# Design review: a nanobody against a Bacillaceae BRCT domain-containing protein

Target, a BRCT domain-containing protein from Bacillaceae: MTGKFKSLSLKDETFVFTGKLSFLVRKEAIKEVLLRSGKCNDYVTKKTTYVVAGLEDFQNFIKGTKSTKLKKAEKYITNGVKLKIINEQEFLELLEM

Starting nanobody, numbered sequentially along the chain: QVQLVESGGGLVQPGGSLRLSCVDSRSISSNDWKNWYRQAPGKERELVAALTSKGKAYYADSVKGRFTISRDNAKNTVYLQMRDLKPEDTAVYYCNLENVRDPGNSPWGQGTQVTVSS

Predicted starting complex, target first:
Amino acid sequence: MTGKFKSLSLKDETFVFTGKLSFLVRKEAIKEVLLRSGKCNDYVTKKTTYVVAGLEDFQNFIKGTKSTKLKKAEKYITNGVKLKIINEQEFLELLEM
Amino acid sequence: QVQLVESGGGLVQPGGSLRLSCVDSRSISSNDWKNWYRQAPGKERELVAALTSKGKAYYADSVKGRFTISRDNAKNTVYLQMRDLKPEDTAVYYCNLENVRDPGNSPWGQGTQVTVSS
Repeated sequence: MTGKFKSLSLKDETFVFTGKLSFLVRKEAIKEVLLRSGKCNDYVTKKTTYVVAGLEDFQNFIKGTKSTKLKKAEKYITNGVKLKIINEQEFLELLEM
Repeated sequence: QVQLVESGGGLVQPGGSLRLSCVDSRSISSNDWKNWYRQAPGKERELVAALTSKGKAYYADSVKGRFTISRDNAKNTVYLQMRDLKPEDTAVYYCNLENVRDPGNSPWGQGTQVTVSS
């Protein structure tokens, strides 16, 4: 058996990516989510559970300057939707890790 | 007070090596990610290497195979070993600790200059 390890299942998790990731290209990040039975969308919806922000977008979010996707995500959070805005390190933790 | 101290930068020829150090006089939590960033003139800061709380290393494609991140828990020190340095590696290098349980509140050091030039 190969040494590939599948971490915790991402079943019922839906991911949206915003901004460039530092360690993964977008297609690789999507592949890792799909391998764990998660879903990926281009748009933030009420079903989105994670918005993964690249370094620049995440730093800007902390400072209060937000991308369109992050503005929509924050609006949903304010309205009680259970979604989290995370950075790439947190995303990698979810994958394995 | 800033508690991170980067050191080990300098001027080096292409193909050379440097080892950067990052010392945190505060306790380094086992939950912290250890990160190295760099910022070249006129560019955004980029994340080039990280060591997870479980000890797995990640690298940006631009440095993969040339840079190695490591830690010495007894010394509260994180290292970035840089080999086969190239002019595009010229930047101020910063270390940063990311607490997964409190993201976005990581302290910054002053940085250490790395210059790769003939």

Nothing here rests on measurement: every structure and every effect on binding is predicted.

## S53P

The binder's Ser53, in CDR2, only grazes target Glu93. Summary for S53P: a predicted improvement, and the mutant becomes the running best. Pro53 makes the same faint contact, so the contacts do not explain the gain. Proline restricts the backbone and may steady the loop.

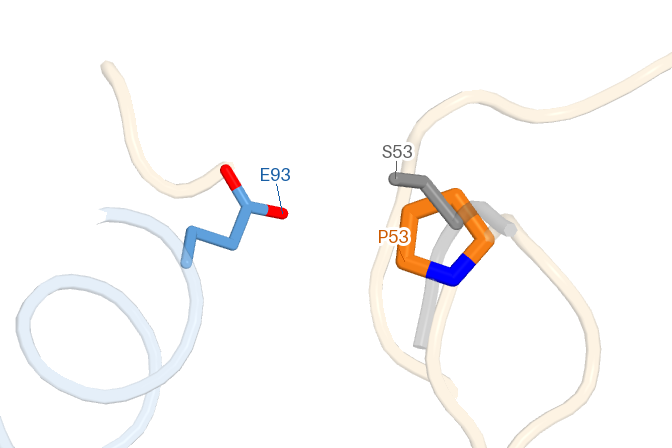
S53P beside target Glu93, with the old side chain gray, the new one orange and target residues blue. Only one of the repeated predictions is pictured each time, with dashes for its possible hydrogen bonds; some don't hold up in repeat predictions, and the text doesn't count them.

## Y58Q

The binder's Tyr58, in CDR2, packs against target Phe23, Leu92 and Met97 and hydrogen-bonds to the Met97 backbone. Our model estimates that Y58Q sharply diminishes binding. The mutant has no reliable docked arrangement. Glutamine can hydrogen-bond, but probably cannot replace a broad ring on this hydrophobic patch.

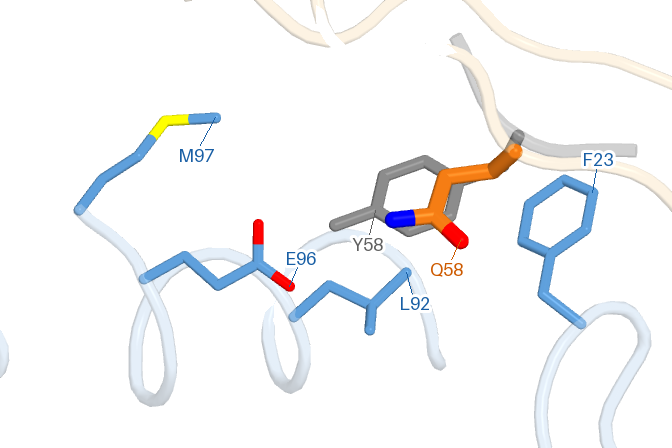
Y58Q with target Phe23, Leu92, Glu96 and Met97.

## W33I

In CDR1, the binder's Trp33 lies against Gln89, Leu92 and Glu93 of a target helix and donates a hydrogen bond to Glu93. The W33I variant is predicted to be a much weaker binder than the running best. It cannot be placed with confidence. Isoleucine is hydrophobic, but likely too small, and its side chain has no hydrogen-bond donor.

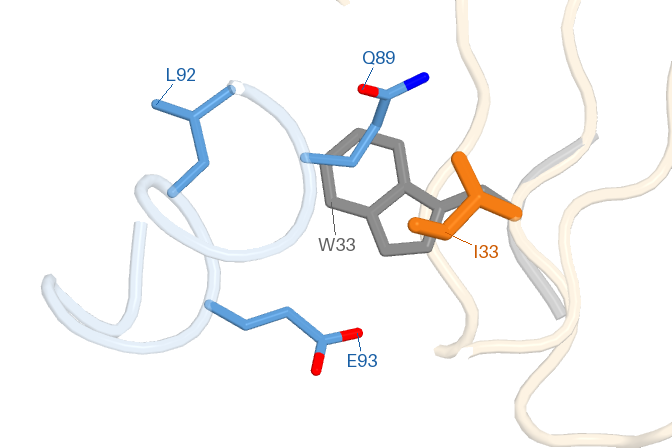
W33I laid onto the earlier design's pose, with target Gln89, Leu92 and Glu93.

## Y58T

Threonine replaces the binder tyrosine that covers target Phe23, Leu92 and Met97. Summary for Y58T: a large predicted setback. No dependable complex emerges. Threonine keeps a hydroxyl, but on a side chain probably too short for either the packing or the hydrogen bond.

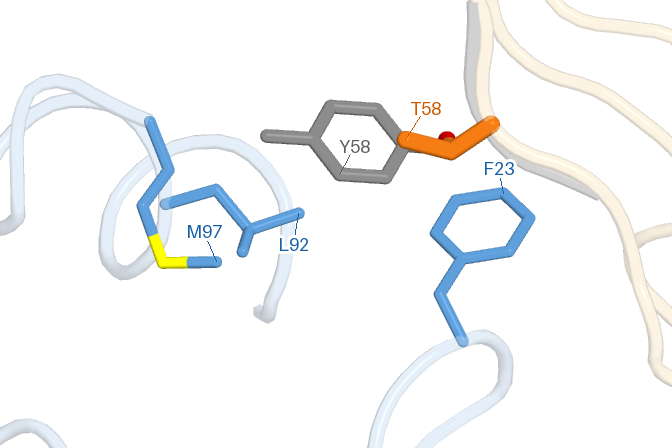
Y58T laid onto the earlier design's pose, with target Phe23, Leu92 and Met97.

## N35Y

The binder's Asn35, in CDR1, hydrogen-bonds to target Gln89. Our model estimates that N35Y greatly weakens binding. The mutant's position on the target is uncertain. A bulky ring may not fit where the small amide meets Gln89.

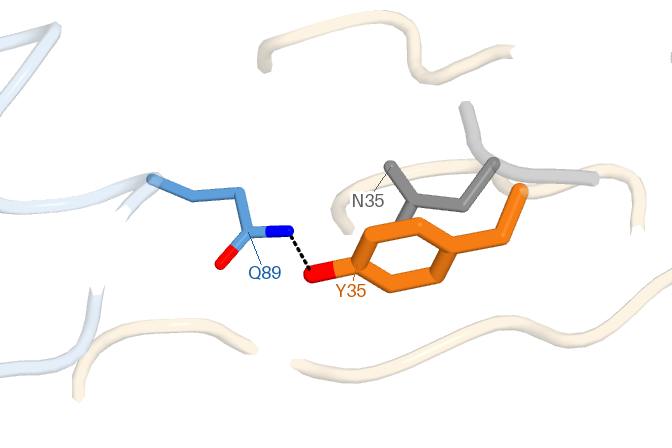
N35Y with target Gln89.

## E98K

In the running best, the binder's CDR3 residue Glu98 sits in light contact with target Asn87 and Gln89. The E98K variant is expected to bind far more weakly than the running best. It finds no convincing pose, which such light contact hardly explains. Glu98 does hydrogen-bond to Asn87 in the starting design, so a hydrogen-bond acceptor may matter here, and lysine's side chain can only donate.

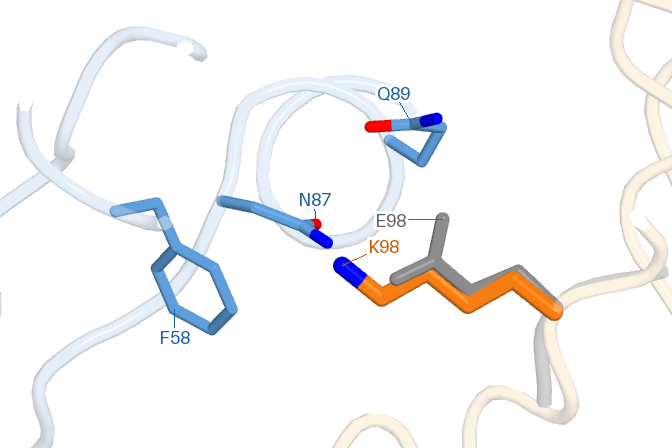
E98K laid onto the earlier design's pose, with target Phe58, Asn87 and Gln89.

## N35S

This change puts a smaller polar residue in place of the binder's Asn35, the partner of target Gln89. Summary for N35S: a severe setback in predicted binding. The docking is again unreliable. Crowding is an unlikely cause with serine, which suggests that the reach and geometry of the amide matter.

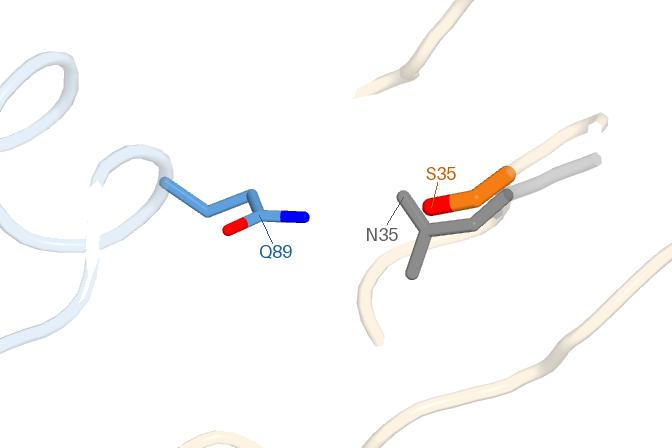
N35S with target Gln89.

## N35F

Phenylalanine replaces the binder's Asn35 and its hydrogen bond to target Gln89. Our model estimates that N35F strongly reduces binding. No trustworthy pose results. The ring cannot make that bond, and together the three substitutions point to a site that needs both the right size and the right polarity.

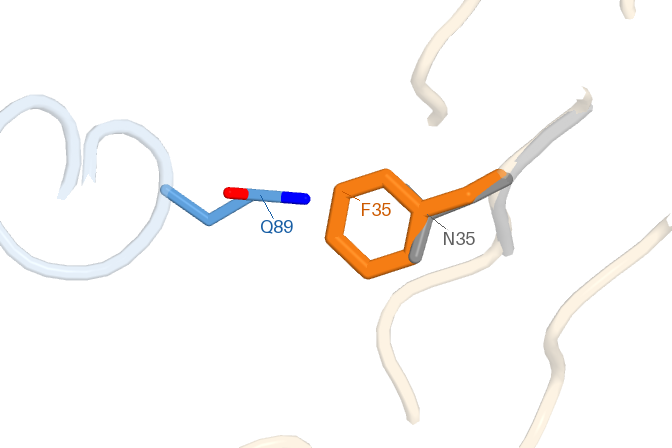
N35F laid onto the earlier design's pose, with target Gln89.

## Y58A

Alanine cuts the binder's Tyr58 back to a methyl group, removing the ring that meets target Phe23, Leu92 and Met97. The Y58A variant is modelled as a far weaker binder than the running best. It has no well-defined place on the target. Alanine adds neither bulk nor charge, so the loss probably reflects what tyrosine itself supplies.

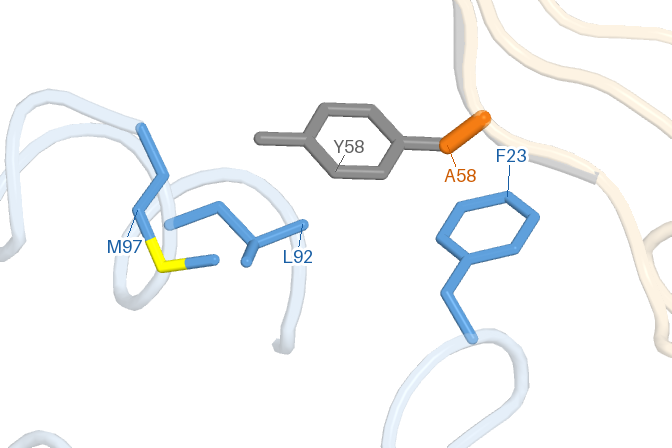
Y58A laid onto the earlier design's pose, with target Phe23, Leu92 and Met97.

## G104L

The binder's Gly104, in CDR3, has no consistent contact with the target. Summary for G104L: a computed improvement, carried forward with S53P as the running best. Leu104 packs against Ile62 in a target helix. Elsewhere, the binder's Glu98 gains a hydrogen bond to target Gln89, while its Val100 loses its packing against target Glu93. The new hydrophobic contact is the likely benefit, though a shift in the loop may contribute.

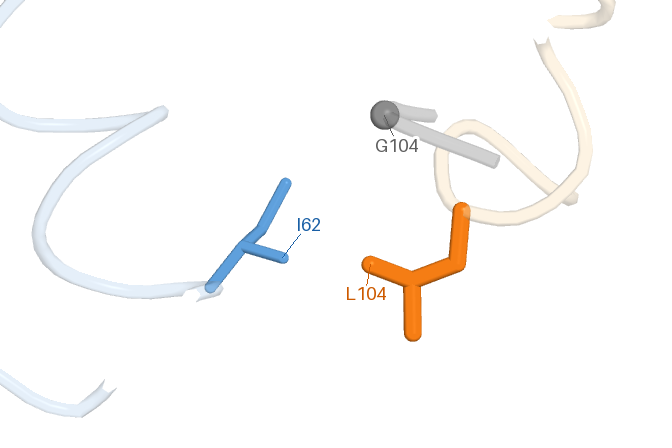
G104L with target Ile62.

## K56R

The binder's Lys56, in CDR2, rests against target Met97. Our model estimates that K56R leaves binding about the same, and the running best keeps lysine. Arg56 only brushes Met97. Either this contact contributes little, or another long, positive side chain makes up for it.

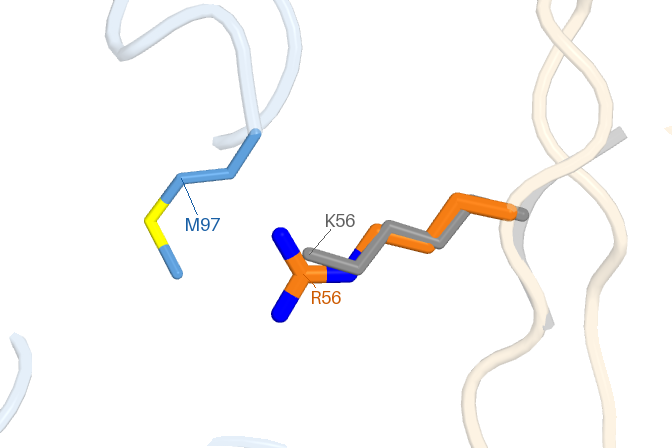
K56R with target Met97.

## E98V

The binder's Glu98 now hydrogen-bonds to both Asn87 and Gln89 of the target. The E98V variant is predicted to bind much less well than the running best. Its placement is unresolved. Valine, like lysine, has no side-chain acceptor, which supports the idea that these target amides need the carboxylate.

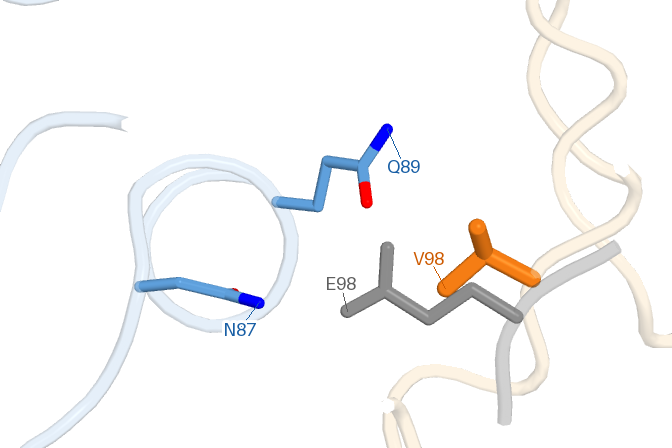
E98V with target Asn87 and Gln89.

## Y58R

In the running best, the binder's Tyr58 packs against target Phe23 and Leu92 and hydrogen-bonds to the Met97 backbone. Summary for Y58R: a predicted setback, though milder than the earlier ones at this position. Arg58 still packs against Phe23, but the Leu92 packing and the hydrogen bond are gone. Its long chain and flat guanidinium group may partly imitate the ring.

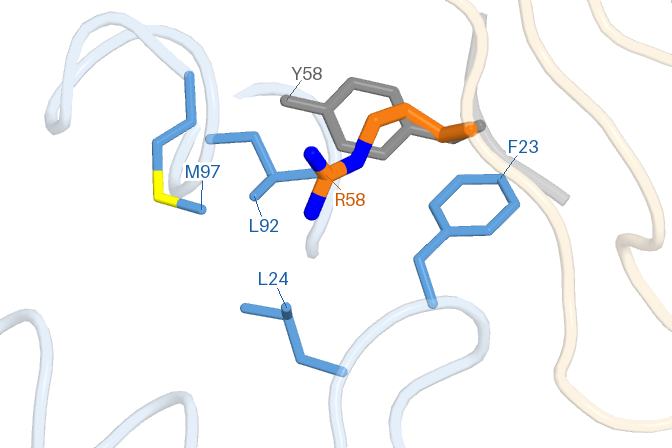
Y58R with target Phe23, Leu24, Leu92 and Met97.

## Y59L

The binder's Tyr59, in CDR2, makes only marginal contact with target Phe23. Our model estimates that Y59L has little effect on binding, so the change is not kept. Leu59 is just as peripheral. Unlike its neighbor at 58, this ring appears dispensable for the interface.

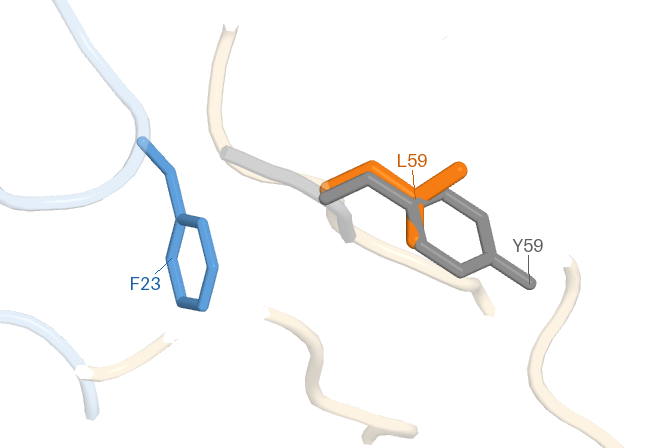
Y59L with target Phe23.

## W33R

Arginine replaces the binder's Trp33, which covers target Gln89, Leu92 and Glu93 and hydrogen-bonds to Glu93. The W33R variant is computed to be a much weaker binder than the running best. It settles into no credible pose. Arginine could in principle pair with Glu93, but charge apparently cannot make up for the rigid indole surface.

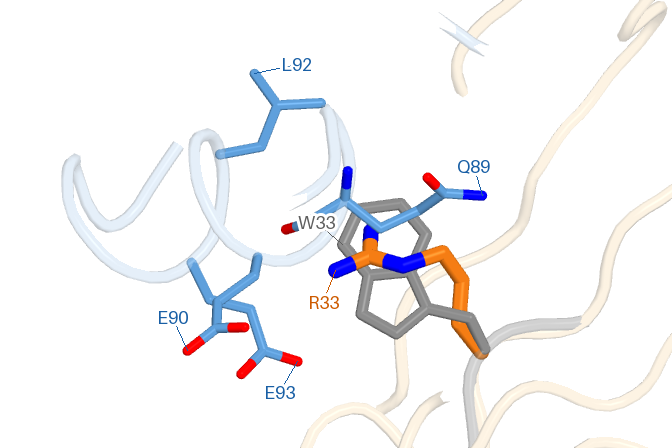
W33R laid onto the earlier design's pose, with target Gln89, Glu90, Leu92 and Glu93.

## Y58D

Aspartate takes the place of the binder's Tyr58, against target Phe23 and Leu92 and the Met97 backbone. Summary for Y58D: a major predicted setback. The complex cannot be modelled reliably. A short, charged side chain likely leaves the hydrophobic patch uncovered, and nearby target Glu96 may also repel it.

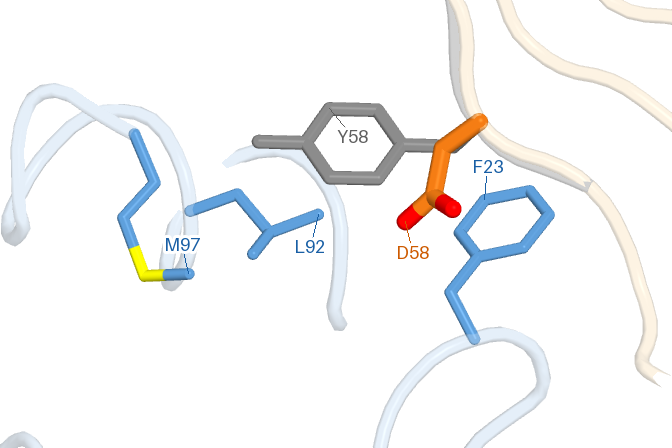
Y58D laid onto the earlier design's pose, with target Phe23, Leu92 and Met97.

## W33Q

This change swaps the binder's Trp33, with its packing on the target helix and its bond to Glu93, for a flexible amide. Our model estimates that W33Q markedly diminishes binding. No clear binding mode remains. Glutamine retains a donor group, so a donor without the ring seems insufficient.

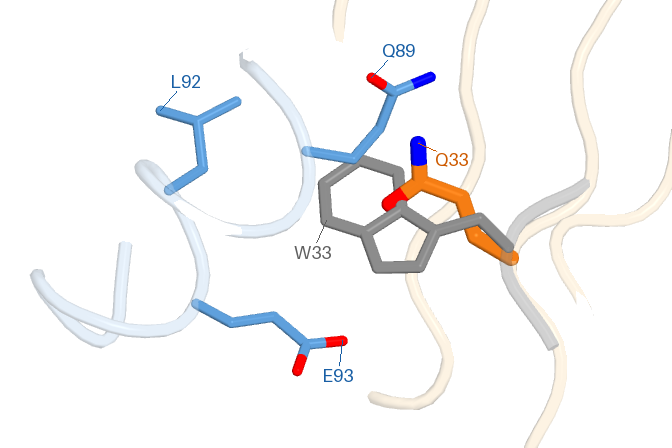
W33Q laid onto the earlier design's pose, with target Gln89, Leu92 and Glu93.

## W33N

A shorter amide replaces the binder's Trp33 opposite target Gln89, Leu92 and Glu93. The W33N variant is expected to be far weaker in binding than the running best. Its docking is also in doubt. With hydrophobic, charged and polar substitutes all faring poorly, the site probably needs tryptophan's broad face, perhaps together with its donor.

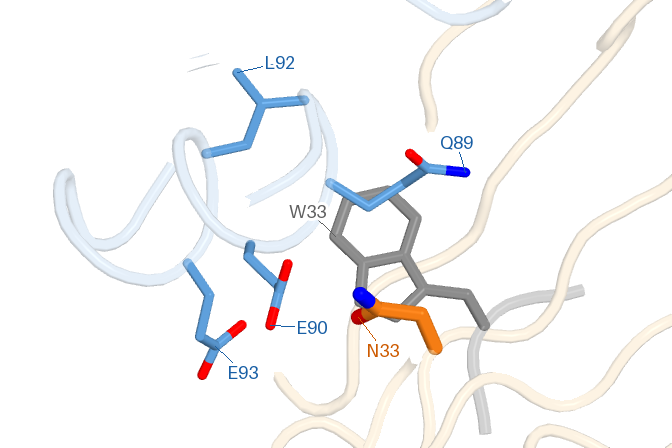
W33N with target Gln89, Glu90, Leu92 and Glu93.

## T52S

The binder's Thr52, in CDR2, makes no persistent contact with the target. Summary for T52S: a large predicted improvement, and the mutant becomes the running best. Ser52 hydrogen-bonds to target Glu96, and the binder's Lys54 gains a bond to the Glu96 backbone. The binder's Tyr58 also switches its hydrogen bond from the Met97 backbone to Glu96. Removing threonine's methyl group may let CDR2 settle around this glutamate.

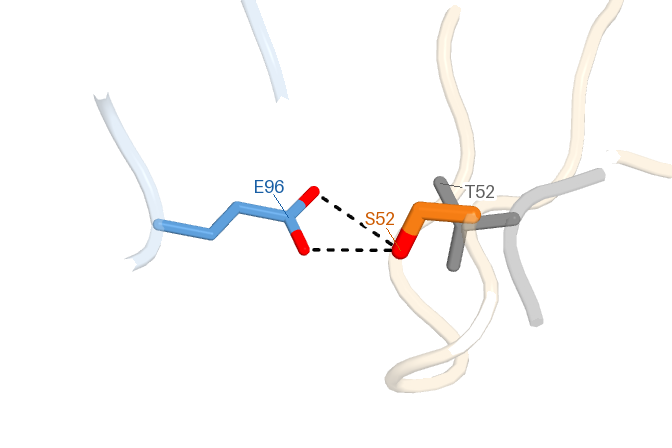
T52S with target Glu96.

## The resulting design

The best design overall carries T52S, S53P and G104L. It has a confidently modelled interface and is predicted to bind far better than the starting nanobody.

Final sequence: QVQLVESGGGLVQPGGSLRLSCVDSRSISSNDWKNWYRQAPGKERELVAALSPKGKAYYADSVKGRFTISRDNAKNTVYLQMRDLKPEDTAVYYCNLENVRDPLNSPWGQGTQVTVSS

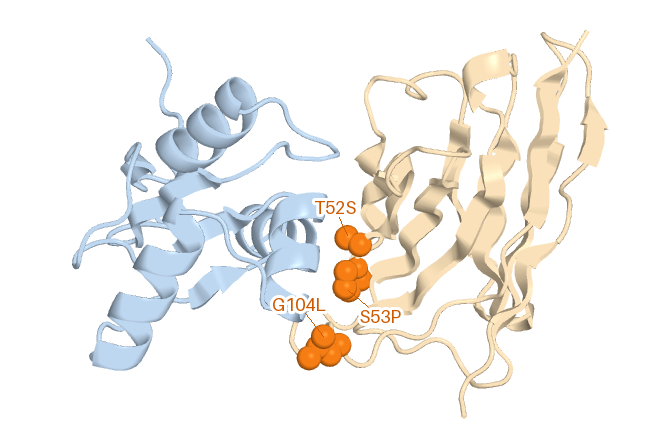
The whole final complex, with the target pale blue, the binder pale orange and the side chains that differ from the start as orange spheres.

## What this target wants from a binder

The predictions favor large aromatic side chains at binder positions 33 and 58. Trp33 covers target Gln89, Leu92 and Glu93, Tyr58 covers target Phe23 and Leu92, and each also hydrogen-bonds to a target glutamate. They likewise favor closely matched polar partners: the binder's Asn35 for target Gln89, and its Glu98 for target Asn87 and Gln89.

Around this core, the predictions favor a small hydroxyl at binder position 52 to engage target Glu96, proline at 53, and a hydrophobic side chain such as leucine at 104 to reach target Ile62. Binder positions 56 and 59 each tolerate the one substitution tried.

Other contacts in the final model are untested. The binder's Tyr37 packs against target Leu55, its Leu47 and Ala50 against Phe23, and its Pro103 against Phe58, while its Arg101 forms a salt bridge with Glu93. The binder's Glu44 remains near the like-charged target Glu56, at an unknown cost.

The predictions argue against non-aromatic replacements at binder positions 33 and 58, against either enlarging Asn35 to a ring or shrinking it, and against removing the carboxylate at 98.